# Side-chain edits in a nanobody designed against NapF

The starting design was a 126-residue nanobody modelled against the ferredoxin-type protein NapF of *Escherichia coli* O157:H7. All structures and outcomes here were computed, not measured.

Target sequence: MKIDASRRGILTGRWRKASNGIRPPWSGDESHFLTHCTRCDACINACENNILQRGAGGYPSVNFKNNECSFCYACAQACPESLFSPRHTRAWDLQFTIGDACLAYQSVECRRCQDSCEPMAIIFRPTLSGIYQPQLNSQLCNGCGACAASCPVSAITAEYLHAH

Starting binder sequence: EVQLVESGGGLVQPGGSLRLSCAASGRTDDILLSAWYRQAPGKGRELVAGIRNDGFTRYADSVKGRFTISRDNAKNTLYLQMNSLRPEDTAVYYCAAVSPDDAARRRRGGGPFAYWGQGTLVTVSS

Co-folded model of the target and the binder:
């Protein structure tokens, strides 16, 4: 019998980082969602932008690498367990962070995140050196992830605004 | 709450000009972003121009150099100066706004704006 050493590492606690992934929009309370989700993949398969994937423990998780959330509500409608909150309620309280890999922080011209941000939450402003750098206004951000999807160096990451 | 009322639409010949106005009432000192959208017959709404409370503006490529968005904070009024009008600018023009708070994050279908006007029709035709 062969035992895969990488599977032992998964069982010891590295699981916590993967299980703290981002649930689909309108998922509500994390503990309640994870307790009642049957891991059927219905919401993953319903996502037309293909931003939902099977994450740690088989639970649905958001990946903004290649696309954004269109807030279409298809994932919520597909769930047979009625785990999702009503469409008119808040989808997420996500916070996006522009990390130090950002090309603008390295004095390379890039405006992709500003150009993709429909609510104008990200704009570039001159710094004291005259080099334009991105600033994100969290009050204007709707959590769609378009900025992360558009970033050529994957410098933009998402997390919940408040710990749950 | 914020109420938005557009005015200034009408019929104009190609190459002509119009100035649209959007009067805001209610709790207007909270507005972070104001915008003009338009919707041509049979098409979805599209952003025309936006202006943040700090003065930064953005324009759709199709209107850059022809349209100017501005805001008079004393009058709580948003403007769209439209010059060199073309038949393809024919649409219903809508004023939109968002204020700070959790309302900006409670989006049906992901739209960034909480408040909308009723629209004003602009027709560009000979």

Residues are numbered sequentially along each chain, not by an antibody scheme.

The binder sat mostly on target loops. In CDR1, Leu32 lay against the target's Gln139 and Leu140, and Leu33 against its Pro119 and Met120. In CDR2, Arg52 and Arg58 hydrogen-bonded to the target backbone, Asp54 formed a salt bridge with target Arg125, and Phe56 rested on target Ile123. Framework Tyr37 hydrogen-bonded to target Glu118. CDR3 reached target Arg90 and set its Pro112 against target Glu118 and Pro119.

Each design was made from the template, meaning the best design up to that point, and compared with it.

## 1. Threonine 57 to phenylalanine

In the predictions, this mutant looked like a slight improvement, and it became the template. Both side chains at this CDR2 position only grazed target Met120. Binder Val98 gained contact with target Leu140, but nothing at the edited site explained the gain.

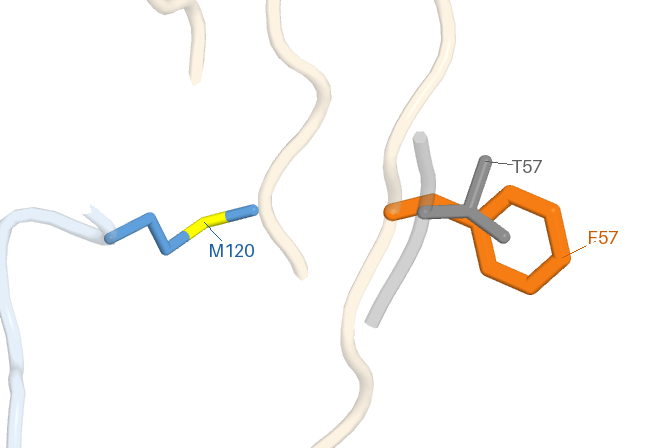
Threonine 57 to phenylalanine beside target Met120, with the old side chain gray, the new one orange and the target blue. The close-ups each come from a single predicted structure, whose polar contacts are dashed; the description keeps to bonds found in a majority of the models.

## 2. Aspartate 54 to glutamate

This CDR2 edit was expected to lower affinity sharply and was dropped. Aspartate had formed a salt bridge with target Arg125, whereas the glutamate variant could not be placed reliably. Since the charge was unchanged, the extra methylene may have been hard to accommodate.

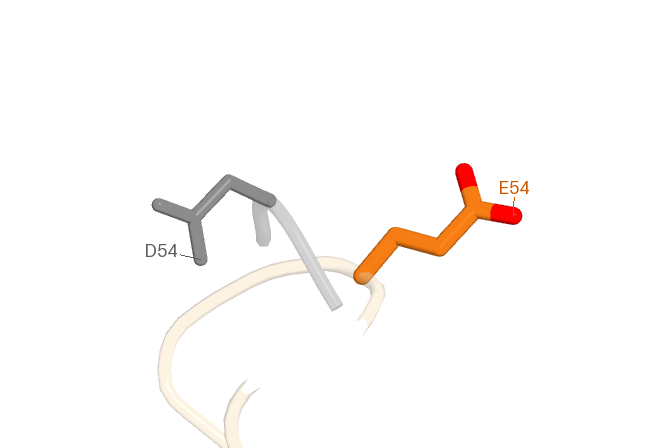
Aspartate 54 to glutamate, with the old binder overlaid on the new pose and no target residue close enough to draw.

## 3. Phenylalanine 57 to threonine and glycine 111 to proline

The prediction for this pair was stronger binding, and both edits were carried forward. Binder position 57 still grazed target Met120, and position 111 in CDR3 still grazed target Asn142, while binder Arg108 gained a backbone hydrogen bond with target Trp92. With threonine restored, only Pro111 distinguished this design from the start. Proline restricts backbone rotation and may have steadied the loop.

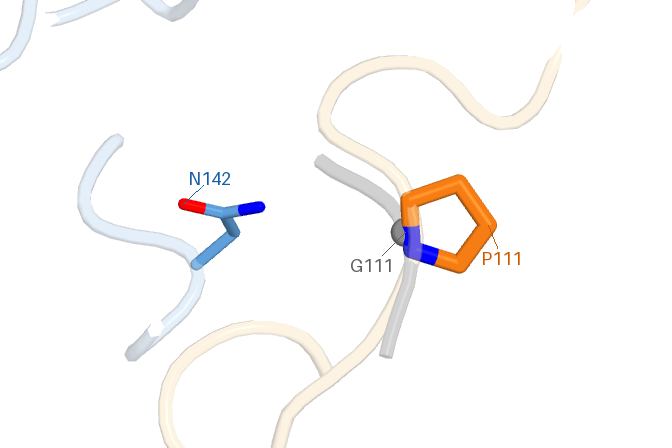
Glycine 111 to proline beside target Asn142.

## 4. Glycine 109 to asparagine and proline 112 to glutamine

As modelled, this CDR3 mutant looked like a large step backward and was set aside. Asn109 lost glycine's light contacts with target Phe71, Ala91, Trp92 and Asn142. Gln112 hydrogen-bonded to the backbone of target Glu118 but gave up packing against neighboring Pro119. The binder shifted, and its Tyr37 lost hold of Glu118. Either edit could have been responsible.

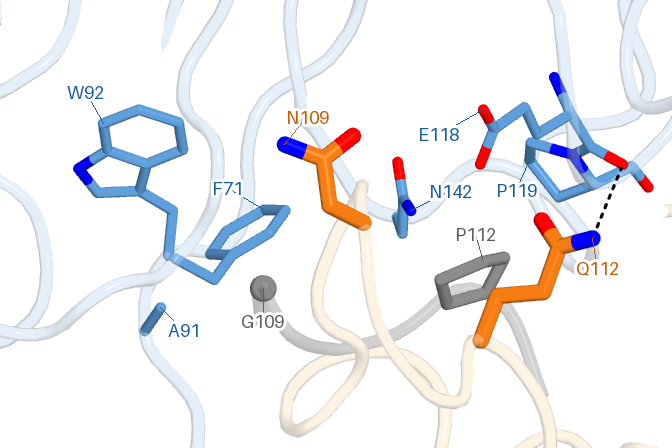
Glycine 109 to asparagine and proline 112 to glutamine, with target Phe71, Ala91, Trp92, Glu118, Pro119 and Asn142.

## 5. Arginine 108 to alanine

This CDR3 edit was expected to leave affinity about the same, so the template stood. Alanine lost contact with target Asp93 but kept the backbone hydrogen bonds to target Ala91 and Trp92, and it removed a positive charge near target Arg90. In this template, the position seemed to work mainly through its backbone.

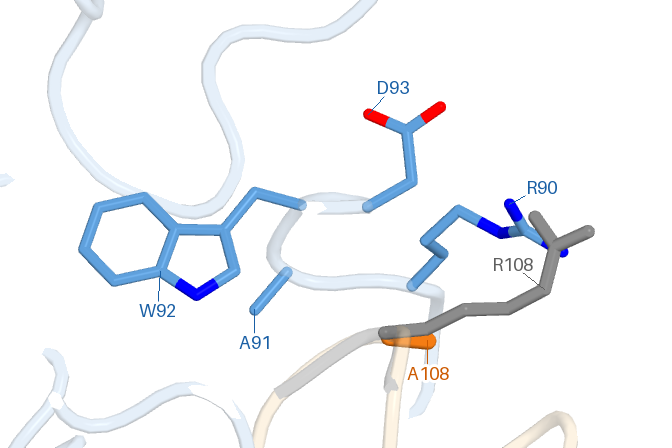
Arginine 108 to alanine, with target Arg90, Ala91, Trp92 and Asp93.

## 6. Alanine 103 to valine

The prediction was no real change in binding, and the edit was not kept. Both residues lay against target Gln139. Further along CDR3, Arg107 gained a salt bridge with target Asp93, while binder Leu32 and Leu33 lost some packing. These changes may have cancelled out.

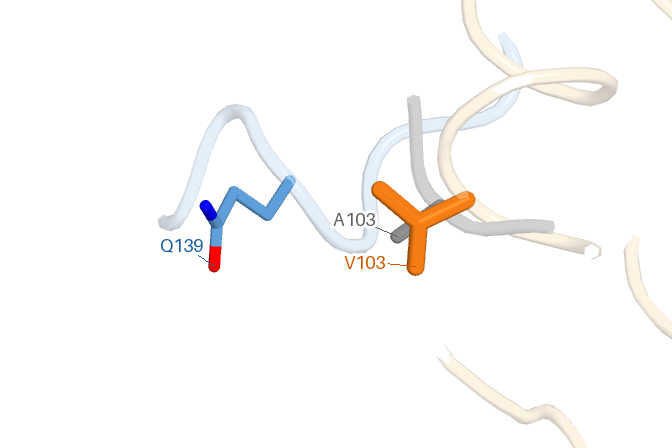
Alanine 103 to valine beside target Gln139.

## 7. Glycine 109 to glutamine and glycine 110 to asparagine

This mutant looked like a major setback in the predictions and was discarded. In CDR3, Gln109 found no steady contact. Asn110 lost glycine's backbone hydrogen bond to target Asn142 and only brushed target Ser70 and Glu118. Glycine permits tight turns and close backbone approach, which one or both positions probably needed.

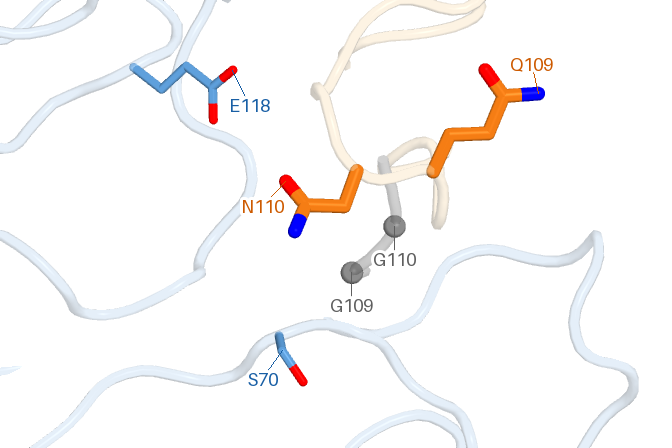
Glycine 109 to glutamine and glycine 110 to asparagine, overlaid in the new pose with target Ser70 and Glu118.

## 8. Aspartate 29 to phenylalanine

This CDR1 edit was expected to raise affinity slightly, and it joined the template. Neither residue touched the target steadily. In CDR3, however, Arg106 gained a hydrogen bond to the backbone of target Cys141, and Arg108 moved its backbone pairing from target Ala91 and Trp92 to Leu94. Any benefit was presumably indirect.

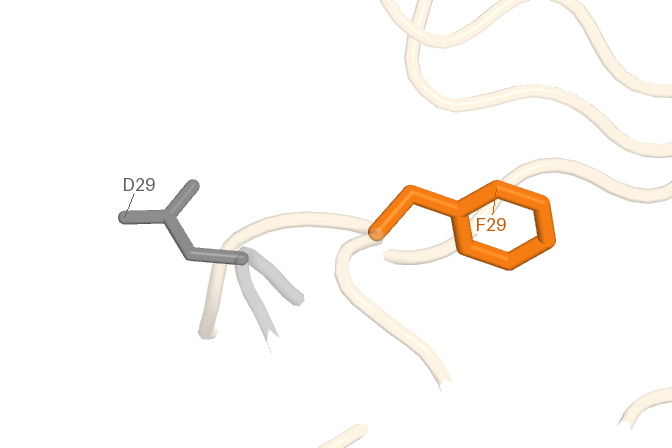
Aspartate 29 to phenylalanine, overlaid in the new pose with no target residue close enough to draw.

## 9. Asparagine 53 to serine

Predicted binding was essentially unchanged, and the template stayed. Neither side chain at this CDR2 position engaged the target. Binder Arg106 lost hydrogen bonds to the backbone of target Leu140 and Cys141 at no evident cost.

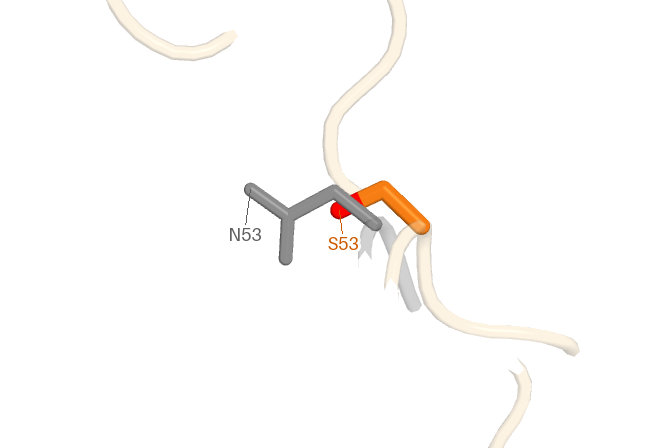
Asparagine 53 to serine, with no target residue close enough to draw.

## 10. Arginine 52 to tryptophan and arginine 108 to glutamine

As computed, this mutant looked much weaker and was dropped. Binder Trp52 spread over target residues including Ile123 and Leu140 but lost the hydrogen bond to the Met120 backbone. Binder Gln108 gave up the salt bridge with target Asp93 and the pairing with Leu94, moving to target His88 and Thr89. The whole pose shifted, and the two edits' effects could not be separated.

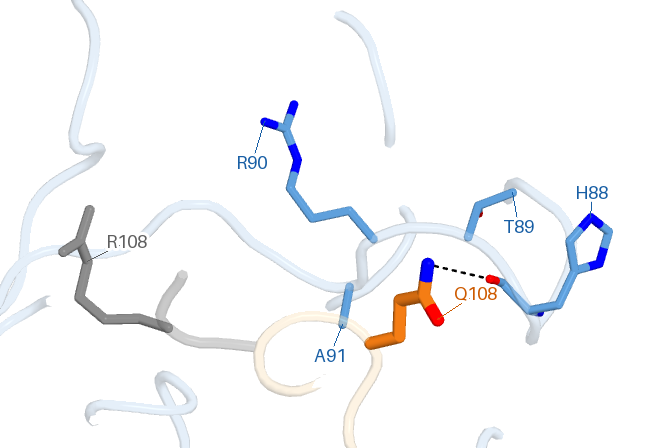
Arginine 108 to glutamine, overlaid in the new pose with target His88, Thr89, Arg90 and Ala91.

## 11. Proline 112 to histidine

This edit was expected to lower affinity greatly, so proline stayed. Histidine met the same target residues, Glu118, Pro119 and Asn142, but binder Tyr37 lost its packing against Glu118, and binder Arg58 let go of target Asp115. Proline's compact ring and constrained backbone probably provided a fit that histidine could not reproduce.

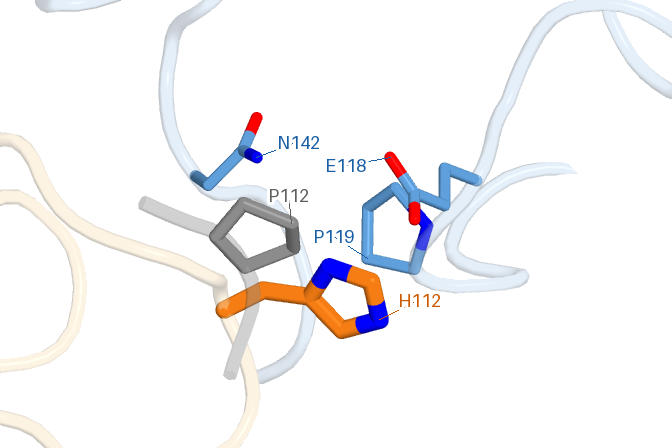
Proline 112 to histidine, with target Glu118, Pro119 and Asn142.

## 12. Leucine 32 to isoleucine

The prediction was weaker binding, and leucine was retained. Both isomers rested on target Leu140, yet binder Tyr37 and Arg58 again lost contacts with target Glu118 and Asp115, respectively. Isoleucine branches closer to the backbone, which may have altered how CDR1 sat.

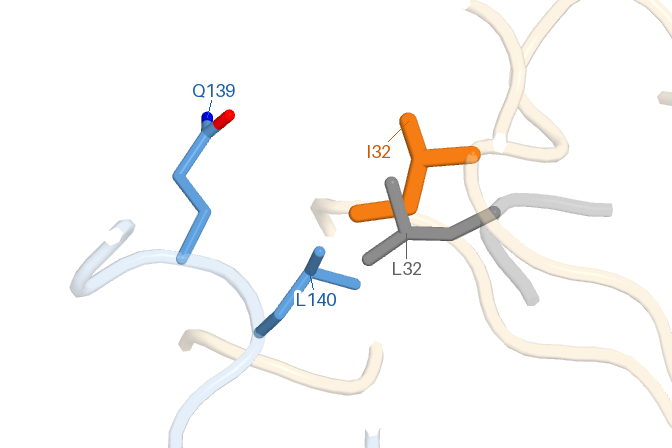
Leucine 32 to isoleucine, with target Gln139 and Leu140.

## 13. Leucine 33 to valine and proline 112 to asparagine

In the model, this mutant looked like a large step backward and was not kept. The binder's shorter Val33 hardly reached target Pro119 and Met120, where leucine had nestled. Its Asn112 hydrogen-bonded to target Glu118 and Asn142 in place of packing against them. Lost packing at either site may have outweighed the new bonds.

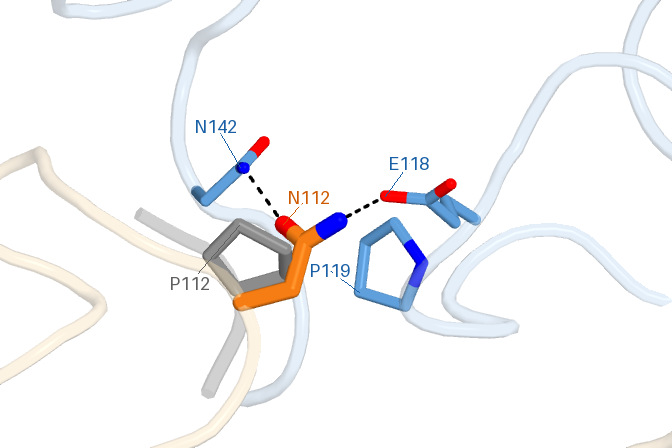
Proline 112 to asparagine, with target Glu118, Pro119 and Asn142.

## 14. Leucine 33 to phenylalanine and proline 112 to tyrosine

These edits were expected to reduce affinity severely and were discarded. Binder Phe33 kept target Met120 but lost Pro119, while binder Tyr112 kept proline's partners. Binder Leu32, Tyr37 and Arg52 all lost packing, suggesting that one or both aromatic rings crowded the interface.

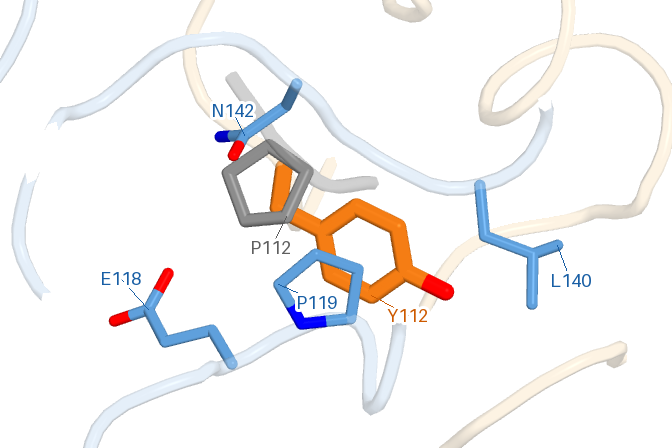
Proline 112 to tyrosine, with target Glu118, Pro119, Leu140 and Asn142.

## 15. Proline 100 to alanine and phenylalanine 113 to tyrosine

The prediction for this CDR3 pair was little change, leaving the template in place. Ala100 lost a glancing contact with target Gln139, and Tyr113 added a hydrogen bond to the backbone of target Glu118. Losses elsewhere, including binder Phe56 against target Ile123, may have offset that bond.

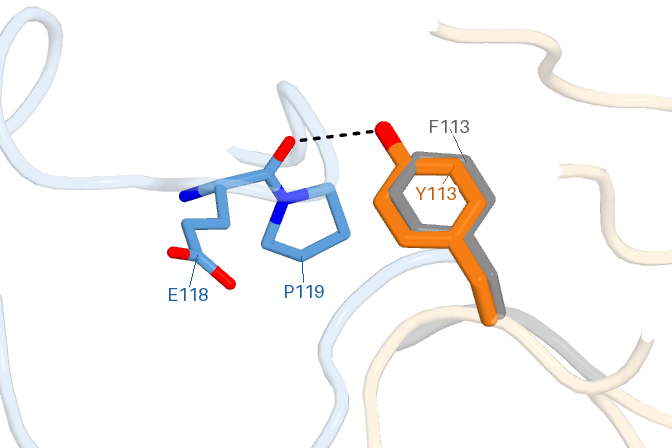
Phenylalanine 113 to tyrosine, with target Glu118 and Pro119.

## 16. Arginine 58 to asparagine

This mutant looked like a probable step backward, though the prediction was uncertain, and it was not adopted. Arginine had hydrogen-bonded to the backbone of target Asp115 and Cys117. Asparagine bonded to that of target Gln114 instead, while staying against Met120. Arginine's reach and multiple donors may have suited this stretch better.

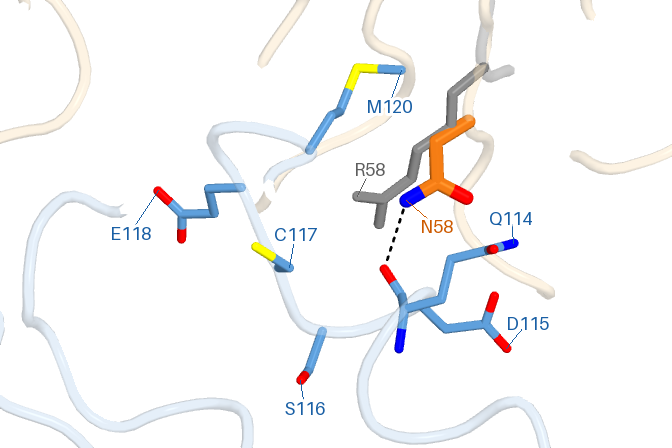
Arginine 58 to asparagine, with target Gln114 through Glu118 and Met120.

## 17. Arginine 108 to leucine and proline 112 to threonine

Together these edits were expected to lower affinity, and neither was kept. Binder Leu108 preserved the backbone pairing with target Leu94 and reached target Leu161, but could not form the salt bridge with Asp93. Binder Thr112 added hydrogen bonds to target Glu118 and Asn142. The cost could have come from losing the charge, the proline ring or both.

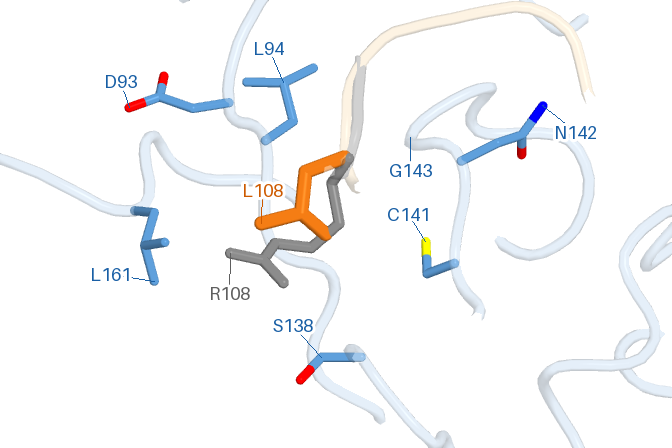
Arginine 108 to leucine, with target residues including Asp93, Leu94, Cys141 and Leu161.

## 18. Arginine 52 to tyrosine

The prediction was reduced binding, so arginine remained. Tyrosine kept the hydrogen bond to the backbone of target Met120 and added packing against target Ile123. However, the binder shifted, parting its Leu33 from target Pro119 and its Tyr37 from target Glu118. Accommodating the rigid ring apparently came at the expense of other contacts.

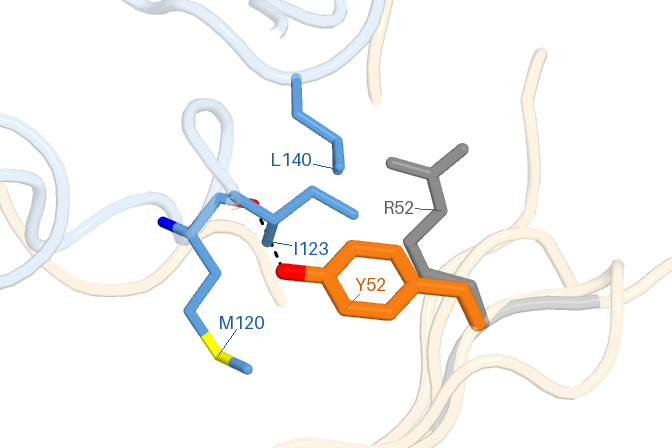
Arginine 52 to tyrosine, overlaid in the new pose with target Met120, Ile123 and Leu140.

## 19. Proline 100 to arginine

As modelled, this mutant looked like a step backward and was set aside. Arginine hydrogen-bonded to target Gln139, which proline had only brushed, but binder Arg108 and Gly109 lost backbone bonds with target Leu94 and Ala91, respectively. Alanine had been tolerated here in design 15, alongside another edit, so arginine's size or charge was a likelier cause than the loss of proline.

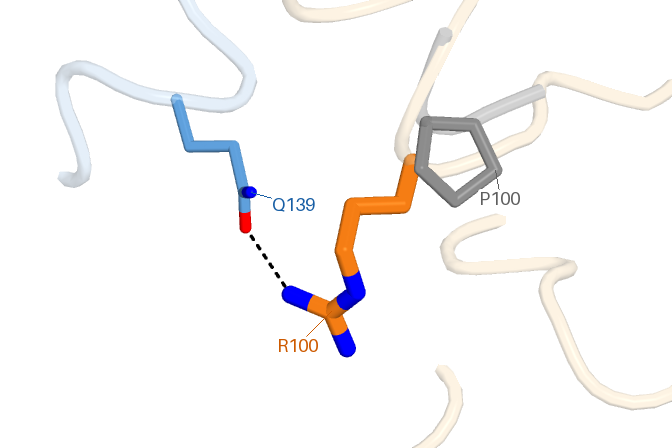
Proline 100 to arginine beside target Gln139.

## The best design and what NapF wants from a binder

Design 8 was the best overall, with predicted binding far better than the start's. It carried two edits, aspartate 29 to phenylalanine and glycine 111 to proline, and its interface was modelled with confidence.

Final binder sequence: EVQLVESGGGLVQPGGSLRLSCAASGRTFDILLSAWYRQAPGKGRELVAGIRNDGFTRYADSVKGRFTISRDNAKNTLYLQMNSLRPEDTAVYYCAAVSPDDAARRRRGGPPFAYWGQGTLVTVSS

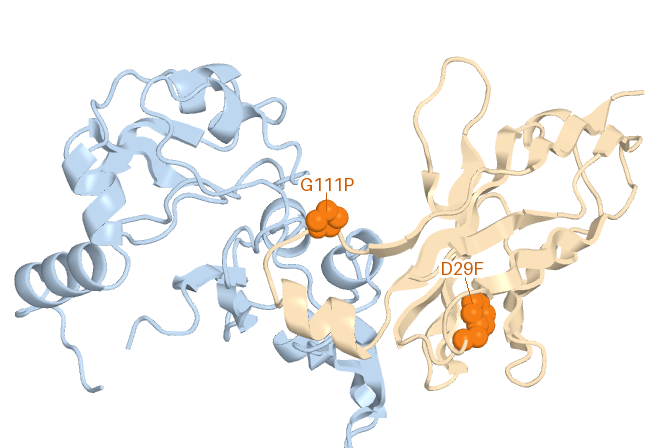
The final complex, with the target pale blue, the binder pale orange and the side chains that differ from the start as orange spheres.

The predictions favored a CDR3 that laid its backbone along the target's loops. Gly109 and Gly110 between them hydrogen-bonded to the backbone of target Ala91, Trp92 and Asn142. Pro111 rested on target Phe71, and Pro112 fitted against target Glu118, Pro119 and Asn142. Binder Arg106 bonded to the target backbone, while Arg107 and Arg108 formed salt bridges with target Asp93, although alanine had served about as well at 108 in an earlier template.

Around target Pro119, Met120 and Leu140, the favored binder had leucines at 32 and 33, with Tyr37 holding target Glu118 and Phe56 covering target Ile123. It kept long, flexible hydrogen-bond donors for the target backbone, arginine at 52 and probably at 58, and the short aspartate at 54. Its Phe29 helped slightly without steady contact, and positions 53, 57 and 103 tolerated the edits tried.

The predictions argued against replacing binder Pro112, adding side chains to the glycine pair, or placing aromatic rings at 52, glutamate at 54, isoleucine at 32 or arginine at 100. The evidence for the glycines and Leu33 came only from paired edits. Overall, an added hydrogen bond counted for less than preserving loop shape and close packing.